Interviewer: The starting design is an antibody Fv directed at Spore-associated protein A from Micromonospora.

Target sequence: MIERACRGALTVAVLTTAGLAVAAPARAAQADITVTSASAVTVYQLQVNGTVTCTGSTGAAHLSVSATQVLPFSFGTASMDVPCANGPVAWEILIFSGFGWQSFHQVIVNAQMTDDVQGADSTSGNWWA

Starting design: VH: QVQLQESGPGLVKPSETLSLTCTVSGFLIPRDTLHWVRQAPGKGLEWLGVIYYSGYTVYNTPFTSRLTISVDTSKNQFSLKLSSVTAADTAVYYCARNDYRPFGHWGQGTLVTVSS VL: EIVLTQSPDFQSVTPKEKVTITCRASQSVDSFLHWYQQKPDQSPKLLIKHASTLHSGIPSRFSGSGSGTDFTLTINSLEAEDAATYYCQQSYSGQQTFGQGTKLEIK

Predicted starting complex, target first:
């Protein structure tokens, strides 16, 4: 990993934005995944957005995302690779379901990640599709 | 036109495992779901379970301890294994593919008889 | 489990008659109710999807109606080839279920 000389200079930015600084979450987690939104973009496709952080990795985060609607039932899963960085990397994935996705219904999203240095994280939540 | 074909032994002994394969003509794609449905002679249709392209399964509750459904997407094949069979498992077994939600494509069915 | 109850179990009908088959769900399935036809020694065939949408290639004498818990399959002018067993099926829950079937015979 290349340590940037300007990270010492960029601590000024961290100090000036302490309320918005993400340094503590990035330092606390070796691997971190979040989901920020989920919505039905077509009858078969659910778009899920989130972030991933892989501290100490220079490879890829391997993401696995699944979604469920309970009633009416629907289910889908998808996976992708996202390049690792020392800060959050945004990702977007399309999850297909042969049952289709019901707009204006809750969807349960589970997201998991692993990296090349045995880092792992998972998250789940509910979104309005 | 999508075609499905069940295959496997027509006779299985009690307490053994029933094993069937469904072969799908054409491509499997990420939105596909495939179902196993059976019908005992003279009886109605009974849904056994579904498998997604990803390998995720949902089983009919009474079968969760005995039923395994799997997929090999490289061969366009699905399999069903039902363990510890009895005469009550004698049925025609169908594989089916959904058309959005309903079962739009059905195999021709294969009779499996459980007999000593 | 969502139980689907069909009525009648059996009906003997005259050609050209209008035939009505009902399916009642033990709880709401919204419009996620489908109808199948099965002739002797054949696989089931999809007739009506999502309560009321005619599947491609199915004759217009078949129609479906209903939502929630009460559904109807109608054959407006019965033909001899319509002698078969008819099933409703719900796809609302992850546990799929079928009705017990309604057998139609020609007088």
């Amino acid at each position: 990993m290349i340590e940037r000389a300007c990270r010492g200079a960029l601590t000024v930015a961290v100090l000036t934005t302490a309320g918005l600084a993400v340094a503590a979450p990035a330092r606390a987690a070796q691997a971190d995944i979040t989901v920020t939104s989920a919505s039905a973009v077509t009858v078969y496709q659910l778009q899920v957005n989130g972030t991933v952080t892989c501290t100490g990795s220079t490879g890829a985060a391997h993401l696995s995302v699944s979604a469920t609607q309970v009633l009416p039932f629907s289910f889908g899963t998808a996976s992708m690779d996202v390049p690792c960085a020392n800060g959050p990397v945004a990702w977007e994935i399309l999850i297909f379901s042969g049952f289709g996705w019901q707009s204006f219904h809750q969807v349960i999203v589970n997201a998991q990640m692993t990296d090349d240095v045995q880092g792992a994280d998972s998250t789940s939540g509910n979104w309005w599709a | 036109q999508v075609q499905l074909q069940e295959s496997g032994p027509g006779l299985v002994k009690p307490s053994e495992t029933l094993s069937l394969t469904c072969t799908v003509s054409g491509f499997l794609i990420p939105r596909d779901t495939l179902h196993w449905v059976r019908q005992a002679p003279g009886k109605g249709l009974e849904w056994l379970g579904v498998i997604y392209y990803s390998g995720y399964t949902v089983y009919n509750t009474p079968f969760t301890s005995r039923l395994t459904i799997s997929v090999d997407t490289s061969k366009n094949q699905f399999s069903l294994k039902l363990s510890s069979v009895t005469a009550a498992d004698t049925a025609v077994y169908y594989c089916a593919r959904n058309d959005y939600r309903p079962f739009g494509h059905w195999g021709q069915g294969t009779l499996v008889t459980v007999s000593s | 489990e969502i139980v689907l109850t069909q009525s009648p179990d059996f009906q003997s009908v005259t050609p050209k008659e209008k035939v009505t088959i009902t399916c009642r769900a033990s709880q709401s399935v919204d419009s996620f109710l489908h109808w199948y036809q099965q002739k002797p020694d054949q696989s089931p065939k999809l007739l009506i999807k999502h309560a009321s949408t005619l599947h491609s290639g199915i004759p217009s004498r078949f129609s479906g109606s209903g939502s929630g818990t009460d559904f109807t399959l109608t054959i407006n002018s019965l033909e001899a080839e319509d002698a078969a067993t008819y099933y409703c099926q719900q796809s609302y829950s992850g546990q799929q279920t079928f009705g017990q079937g309604t057998k139609l015979e020609i007088k």

How does it sit on the target?

Designer: It covers a largely hydrophobic patch of loops and strands. With each chain numbered sequentially, heavy-chain Y52 and Y56 rest against target F75, while light-chain F32 meets target P72. Light-chain Y92 covers target L71 and P72 and shares a backbone hydrogen bond with target F73.

In CDR-H3, heavy-chain Y100 lies against target V43, Y44, F99 and G100. Heavy-chain R101 leans on target F99 and hydrogen-bonds to the backbone of target F73 and F99. Heavy-chain R31 and N98 hydrogen-bond to the backbone of target G98, and R31 also touches target Y44. Every structure and binding outcome here comes from computation, not experiment.

Interviewer: With that as the template, what does light-chain Q96L do?

Designer: It is predicted to be strongly deleterious. This CDR-L3 glutamine only grazes target F99, yet with leucine the antibody cannot be placed reliably. So faint a contact does not explain the loss, although the polar amide may help support the loop. The template stays.

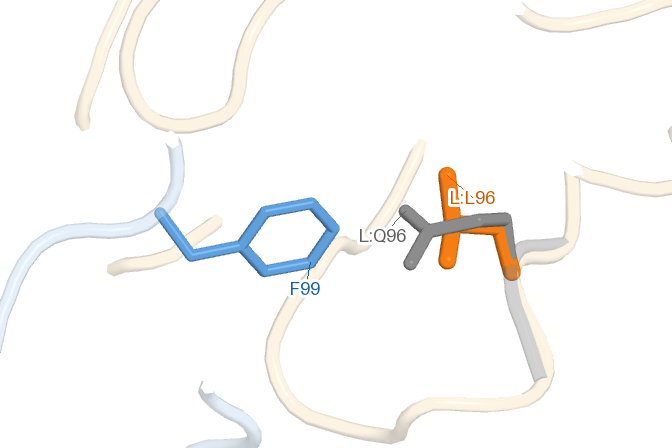
Light-chain Q96L laid onto the earlier pose, with the old side chain gray, the new one orange and target F99 blue. Each close-up shows one of several predicted models, with close polar atoms joined by dashes; a bond that most other predictions lack is treated as absent in the text.

Interviewer: What about heavy-chain Y56L together with light-chain Y92F?

Designer: The pair scores far below the template and is dropped. It removes an aromatic ring from beside target F75 and a hydroxyl from the ring covering target L71 and P72. No dependable binding arrangement emerges, and this step cannot say which mutation is responsible.

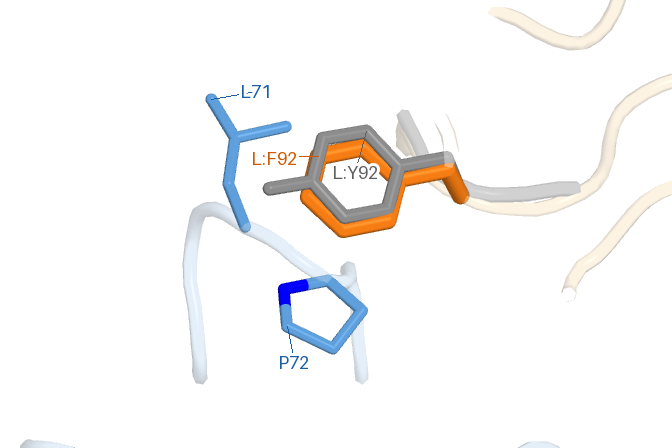
Light-chain Y92F laid onto the earlier pose, beside target L71 and P72.

Interviewer: How do heavy-chain G55V and light-chain G94A fare?

Designer: They bring a large predicted gain, and both enter the template. In CDR-H2, glycine had no lasting contact, whereas valine reaches target F75. In CDR-L3, alanine settles against target F73, which glycine merely brushed.

The antibody also shifts: heavy-chain Y52 gains target F73, and heavy-chain Y53 gains target F75 and G76, while heavy-chain R31 leaves target Y44 and heavy-chain Y100 leaves target V43. Added nonpolar surface plausibly buries the phenylalanines better, but neither mutation can be credited alone.

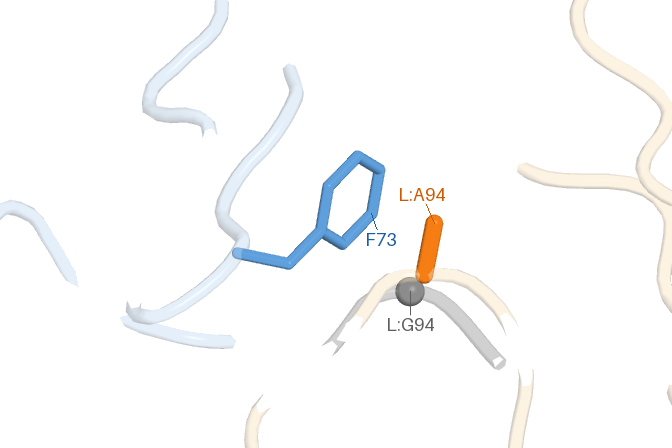
Light-chain G94A with target F73.

Interviewer: What happens with light-chain Y92D?

Designer: Computed binding goes down sharply, so tyrosine stays. Its ring covered target L71 and P72, and with aspartate the antibody's placement becomes uncertain. A short, charged side chain is probably a poor partner for those nonpolar residues.

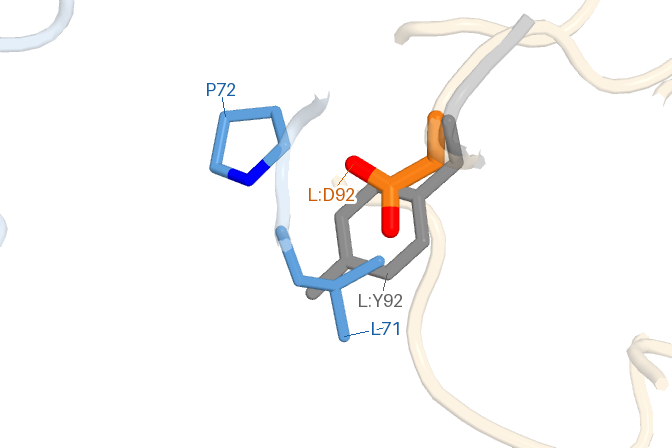
Light-chain Y92D with target L71 and P72.

Interviewer: And heavy-chain Y53F, in CDR-H2?

Designer: That is predicted to be neutral, and the template keeps tyrosine. Both rings contact target F75 and G76. Phenylalanine gives up target F96 and a hydrogen bond to the backbone of target G98, but picks up target T77. The exchange may roughly balance.

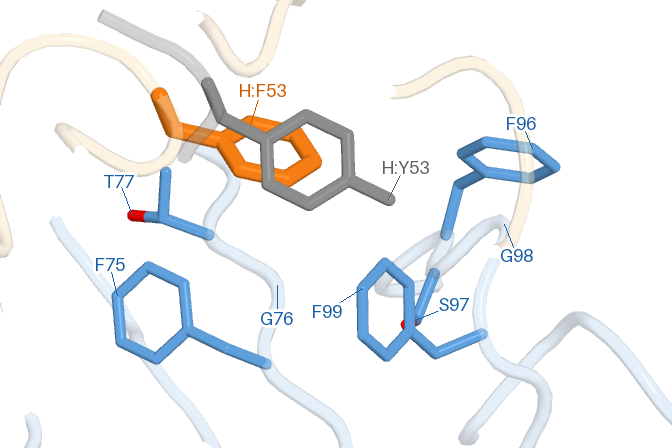
Heavy-chain Y53F among target F75 to T77 and F96 to F99.

Interviewer: What does heavy-chain Y56L do on its own?

Designer: It is superior by the score and joins the template. Leucine touches target F73 and F75 just as tyrosine did, so the contacts alone do not explain the gain. A smaller aliphatic group may fit those rings more comfortably. Its earlier appearance involved both a partner mutation and a different template, and either could account for the contrast.

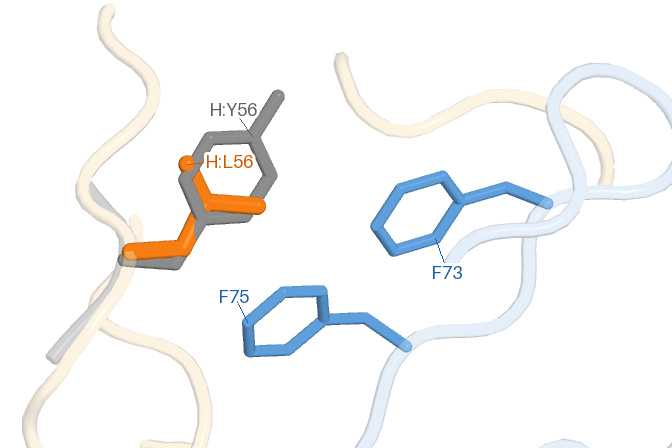
Heavy-chain Y56L with target F73 and F75.

Interviewer: How about heavy-chain F103L with light-chain Q96R?

Designer: This step is a predicted loss, and neither is kept. Heavy-chain position 103, in CDR-H3, has no persistent target contact with either residue, and arginine skims target F99 as glutamine did. The contacts offer no explanation.

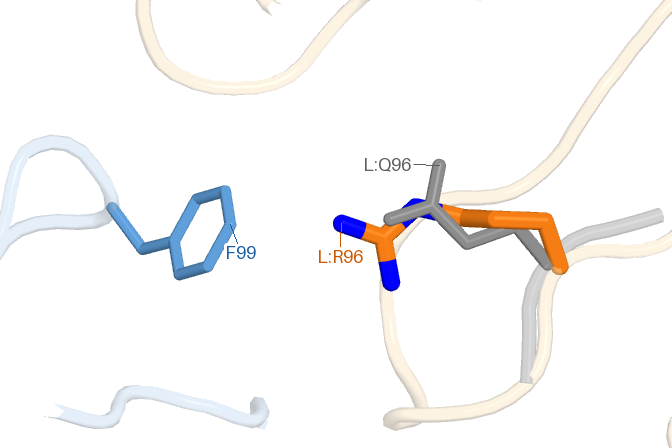
Light-chain Q96R with target F99.

Interviewer: And light-chain Q96R paired with heavy-chain S54R?

Designer: That scores below the template, which stands. Neither serine nor arginine at this CDR-H2 position engages the target steadily, and light-chain R96 remains at the fringe of target F99. Elsewhere, heavy-chain Y53 loses target F96 and heavy-chain N98 loses target F99, suggesting an indirect disturbance from one or both mutations.

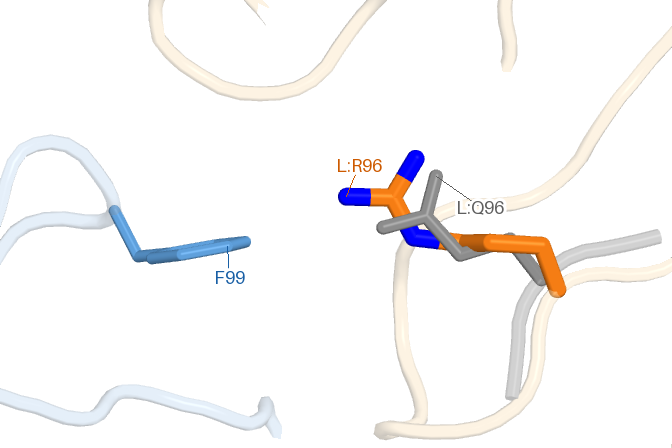
Light-chain Q96R beside target F99.

Interviewer: What if light-chain Q96R comes with heavy-chain V58I?

Designer: The result is far inferior by the score and is set aside. Isoleucine reaches from CDR-H2 to target F73, which valine did not, while arginine still only grazes target F99. However, heavy-chain Y53 loses target G76 and F96, along with its hydrogen bond to target G98. A new hydrophobic contact apparently need not repay what is lost nearby.

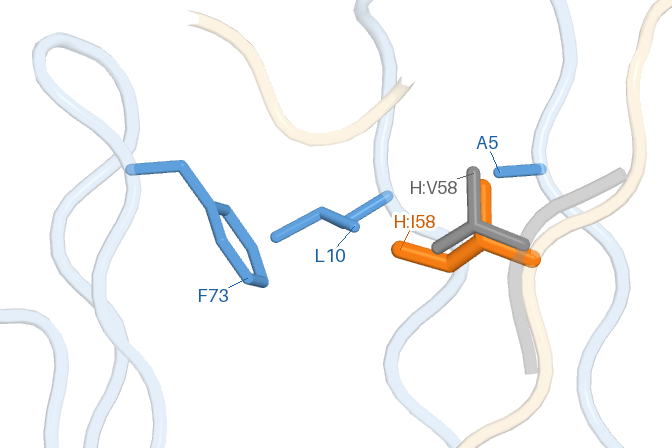
Heavy-chain V58I with target A5, L10 and F73, the old binder laid onto the new pose.

Interviewer: What comes of heavy-chain Y52H plus light-chain Y92F?

Designer: A large predicted loss, so the template is unchanged. Light-chain F92 preserves the tyrosine's contacts. In CDR-H2, histidine keeps target F75, hydrogen-bonds to its backbone and adds target G76, but abandons target F73 and F99. The antibody moves, bringing light-chain F32 to target Q102 and taking heavy-chain Y53 off target F75, G76 and F96. The more polar histidine may suit this aromatic cluster poorly, though the pairing prevents firm attribution.

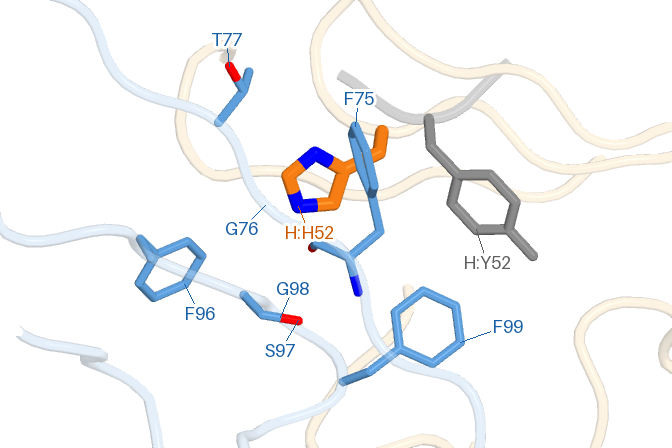
Heavy-chain Y52H among target F75 to T77 and F96 to F99.

Interviewer: What does light-chain Q96R do alone?

Designer: Computed binding goes down, and glutamine stays. Contact with target F99 is marginal either way, but heavy-chain Y53 again loses target F96 and heavy-chain N98 loses target F99. Arginine's bulk or charge may unsettle its neighbours. It could therefore explain much of the loss in its earlier pairings, although the steeper fall with heavy-chain V58I suggests an extra cost there.

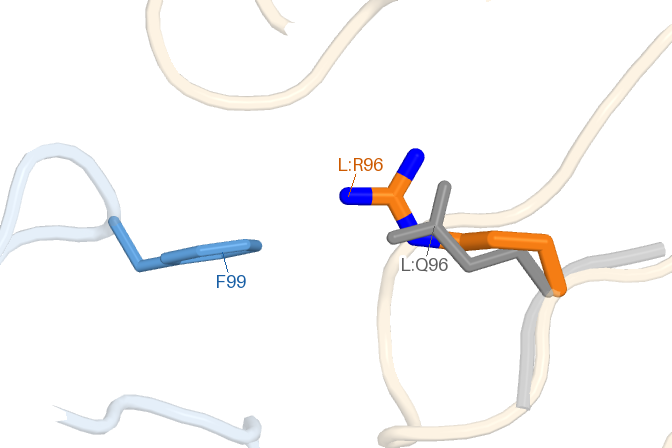
Light-chain Q96R shown with target F99.

Interviewer: And heavy-chain R31K, in CDR-H1?

Designer: It scores about level with the template and is not adopted. In the current pose, neither residue holds a contact with the target. Swapping one positive side chain for another presumably changes little there.

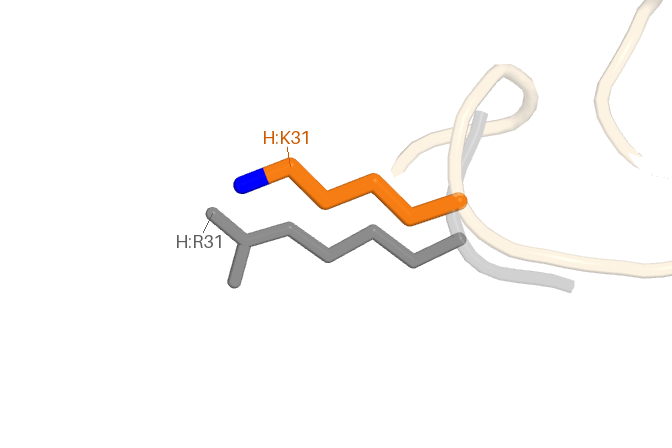
Heavy-chain R31K, with no target residue near enough to draw.

Interviewer: How does heavy-chain L56F compare?

Designer: It is predicted to be deleterious, so leucine remains. Both side chains meet target F73 and F75. Leucine now scores above both tyrosine and phenylalanine, which suggests that the ring's size or shape, rather than the hydroxyl, is the drawback.

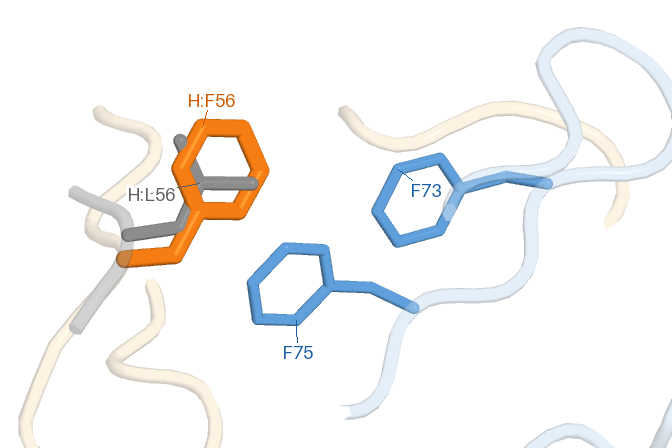
Heavy-chain L56F with target F73 and F75.

Interviewer: What about heavy-chain Y52I?

Designer: Computed binding goes up, and this becomes the template. Isoleucine retains the tyrosine's contacts with target F73, F75 and F99, and heavy-chain T33 now reaches target F99 too. A compact hydrophobic side chain may let the surfaces close together while still serving the whole cluster, which the histidine variant did not.

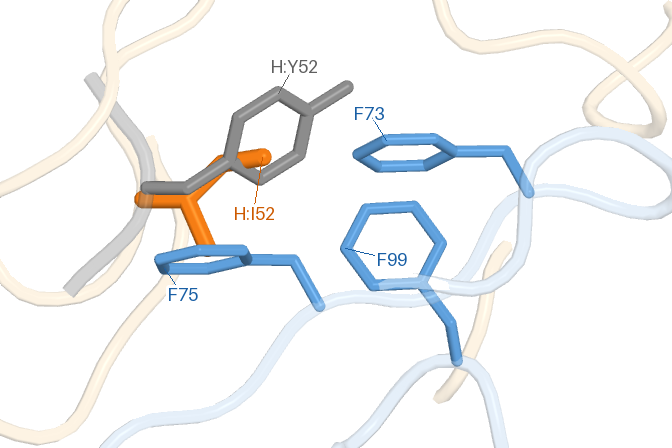
Heavy-chain Y52I with target F73, F75 and F99.

Interviewer: What does heavy-chain R101L do?

Designer: It scores far below the template, and arginine is retained. Arginine lay against target F99 and hydrogen-bonded to the backbone of target F73 and F99. Leucine makes no lasting contact, and neighbouring heavy-chain Y100 loses target G98. This site seems to need reach and hydrogen-bond donors that leucine's side chain lacks.

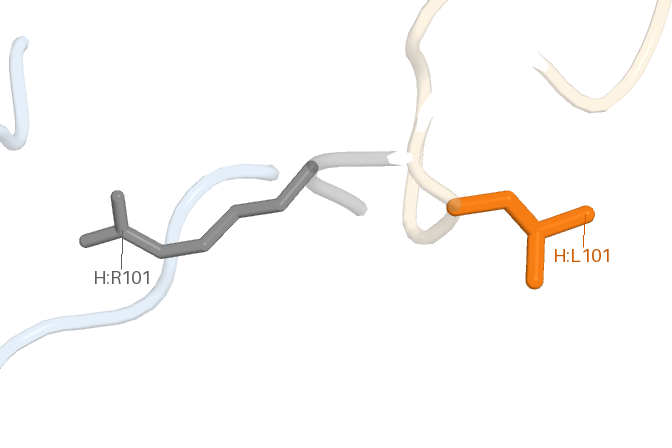
Heavy-chain R101L, the old binder laid onto the new pose, with no target residue near enough to draw.

Interviewer: Which design comes out best overall?

Designer: The one carrying heavy-chain Y52I, G55V and Y56L with light-chain G94A. Its computed binding is far above that of the start, and its interface is predicted with confidence.

Final design: VH: QVQLQESGPGLVKPSETLSLTCTVSGFLIPRDTLHWVRQAPGKGLEWLGVIIYSVLTVYNTPFTSRLTISVDTSKNQFSLKLSSVTAADTAVYYCARNDYRPFGHWGQGTLVTVSS VL: EIVLTQSPDFQSVTPKEKVTITCRASQSVDSFLHWYQQKPDQSPKLLIKHASTLHSGIPSRFSGSGSGTDFTLTINSLEAEDAATYYCQQSYSAQQTFGQGTKLEIK

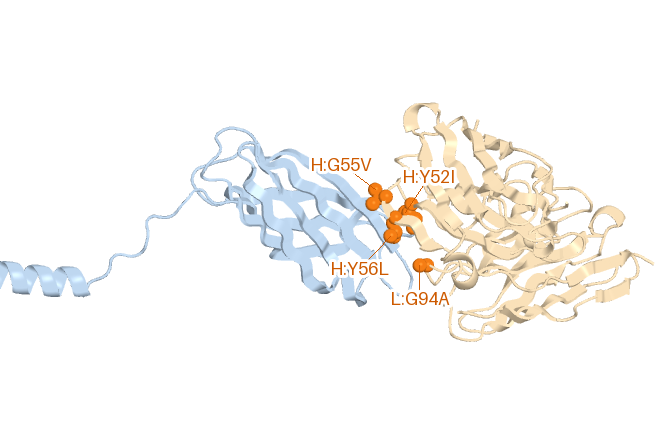
The final complex, with the target pale blue, the binder pale orange and side chains that differ from the start as orange spheres.

Interviewer: So what does this target want from a binder?

Designer: The predictions favor compact aliphatic side chains around target F73, F75 and F99: heavy-chain I52 and L56, plus heavy-chain V55 and light-chain A94, whose benefit is seen only jointly. They also favor heavy-chain R101 as an anchor to the target backbone.

Aromatic rings carry the surrounding contacts: light-chain F32 and Y92 at target P72, heavy-chain Y100 at target Y44, F96 and G98, and tyrosine or phenylalanine at heavy-chain position 53 against target F75 and G76.

The predictions argue against aromatic rings at heavy-chain position 56, leucine at heavy-chain position 101 and aspartate at light-chain position 92. They also favor keeping light-chain Q96 over leucine or arginine, even though it scarcely meets the target.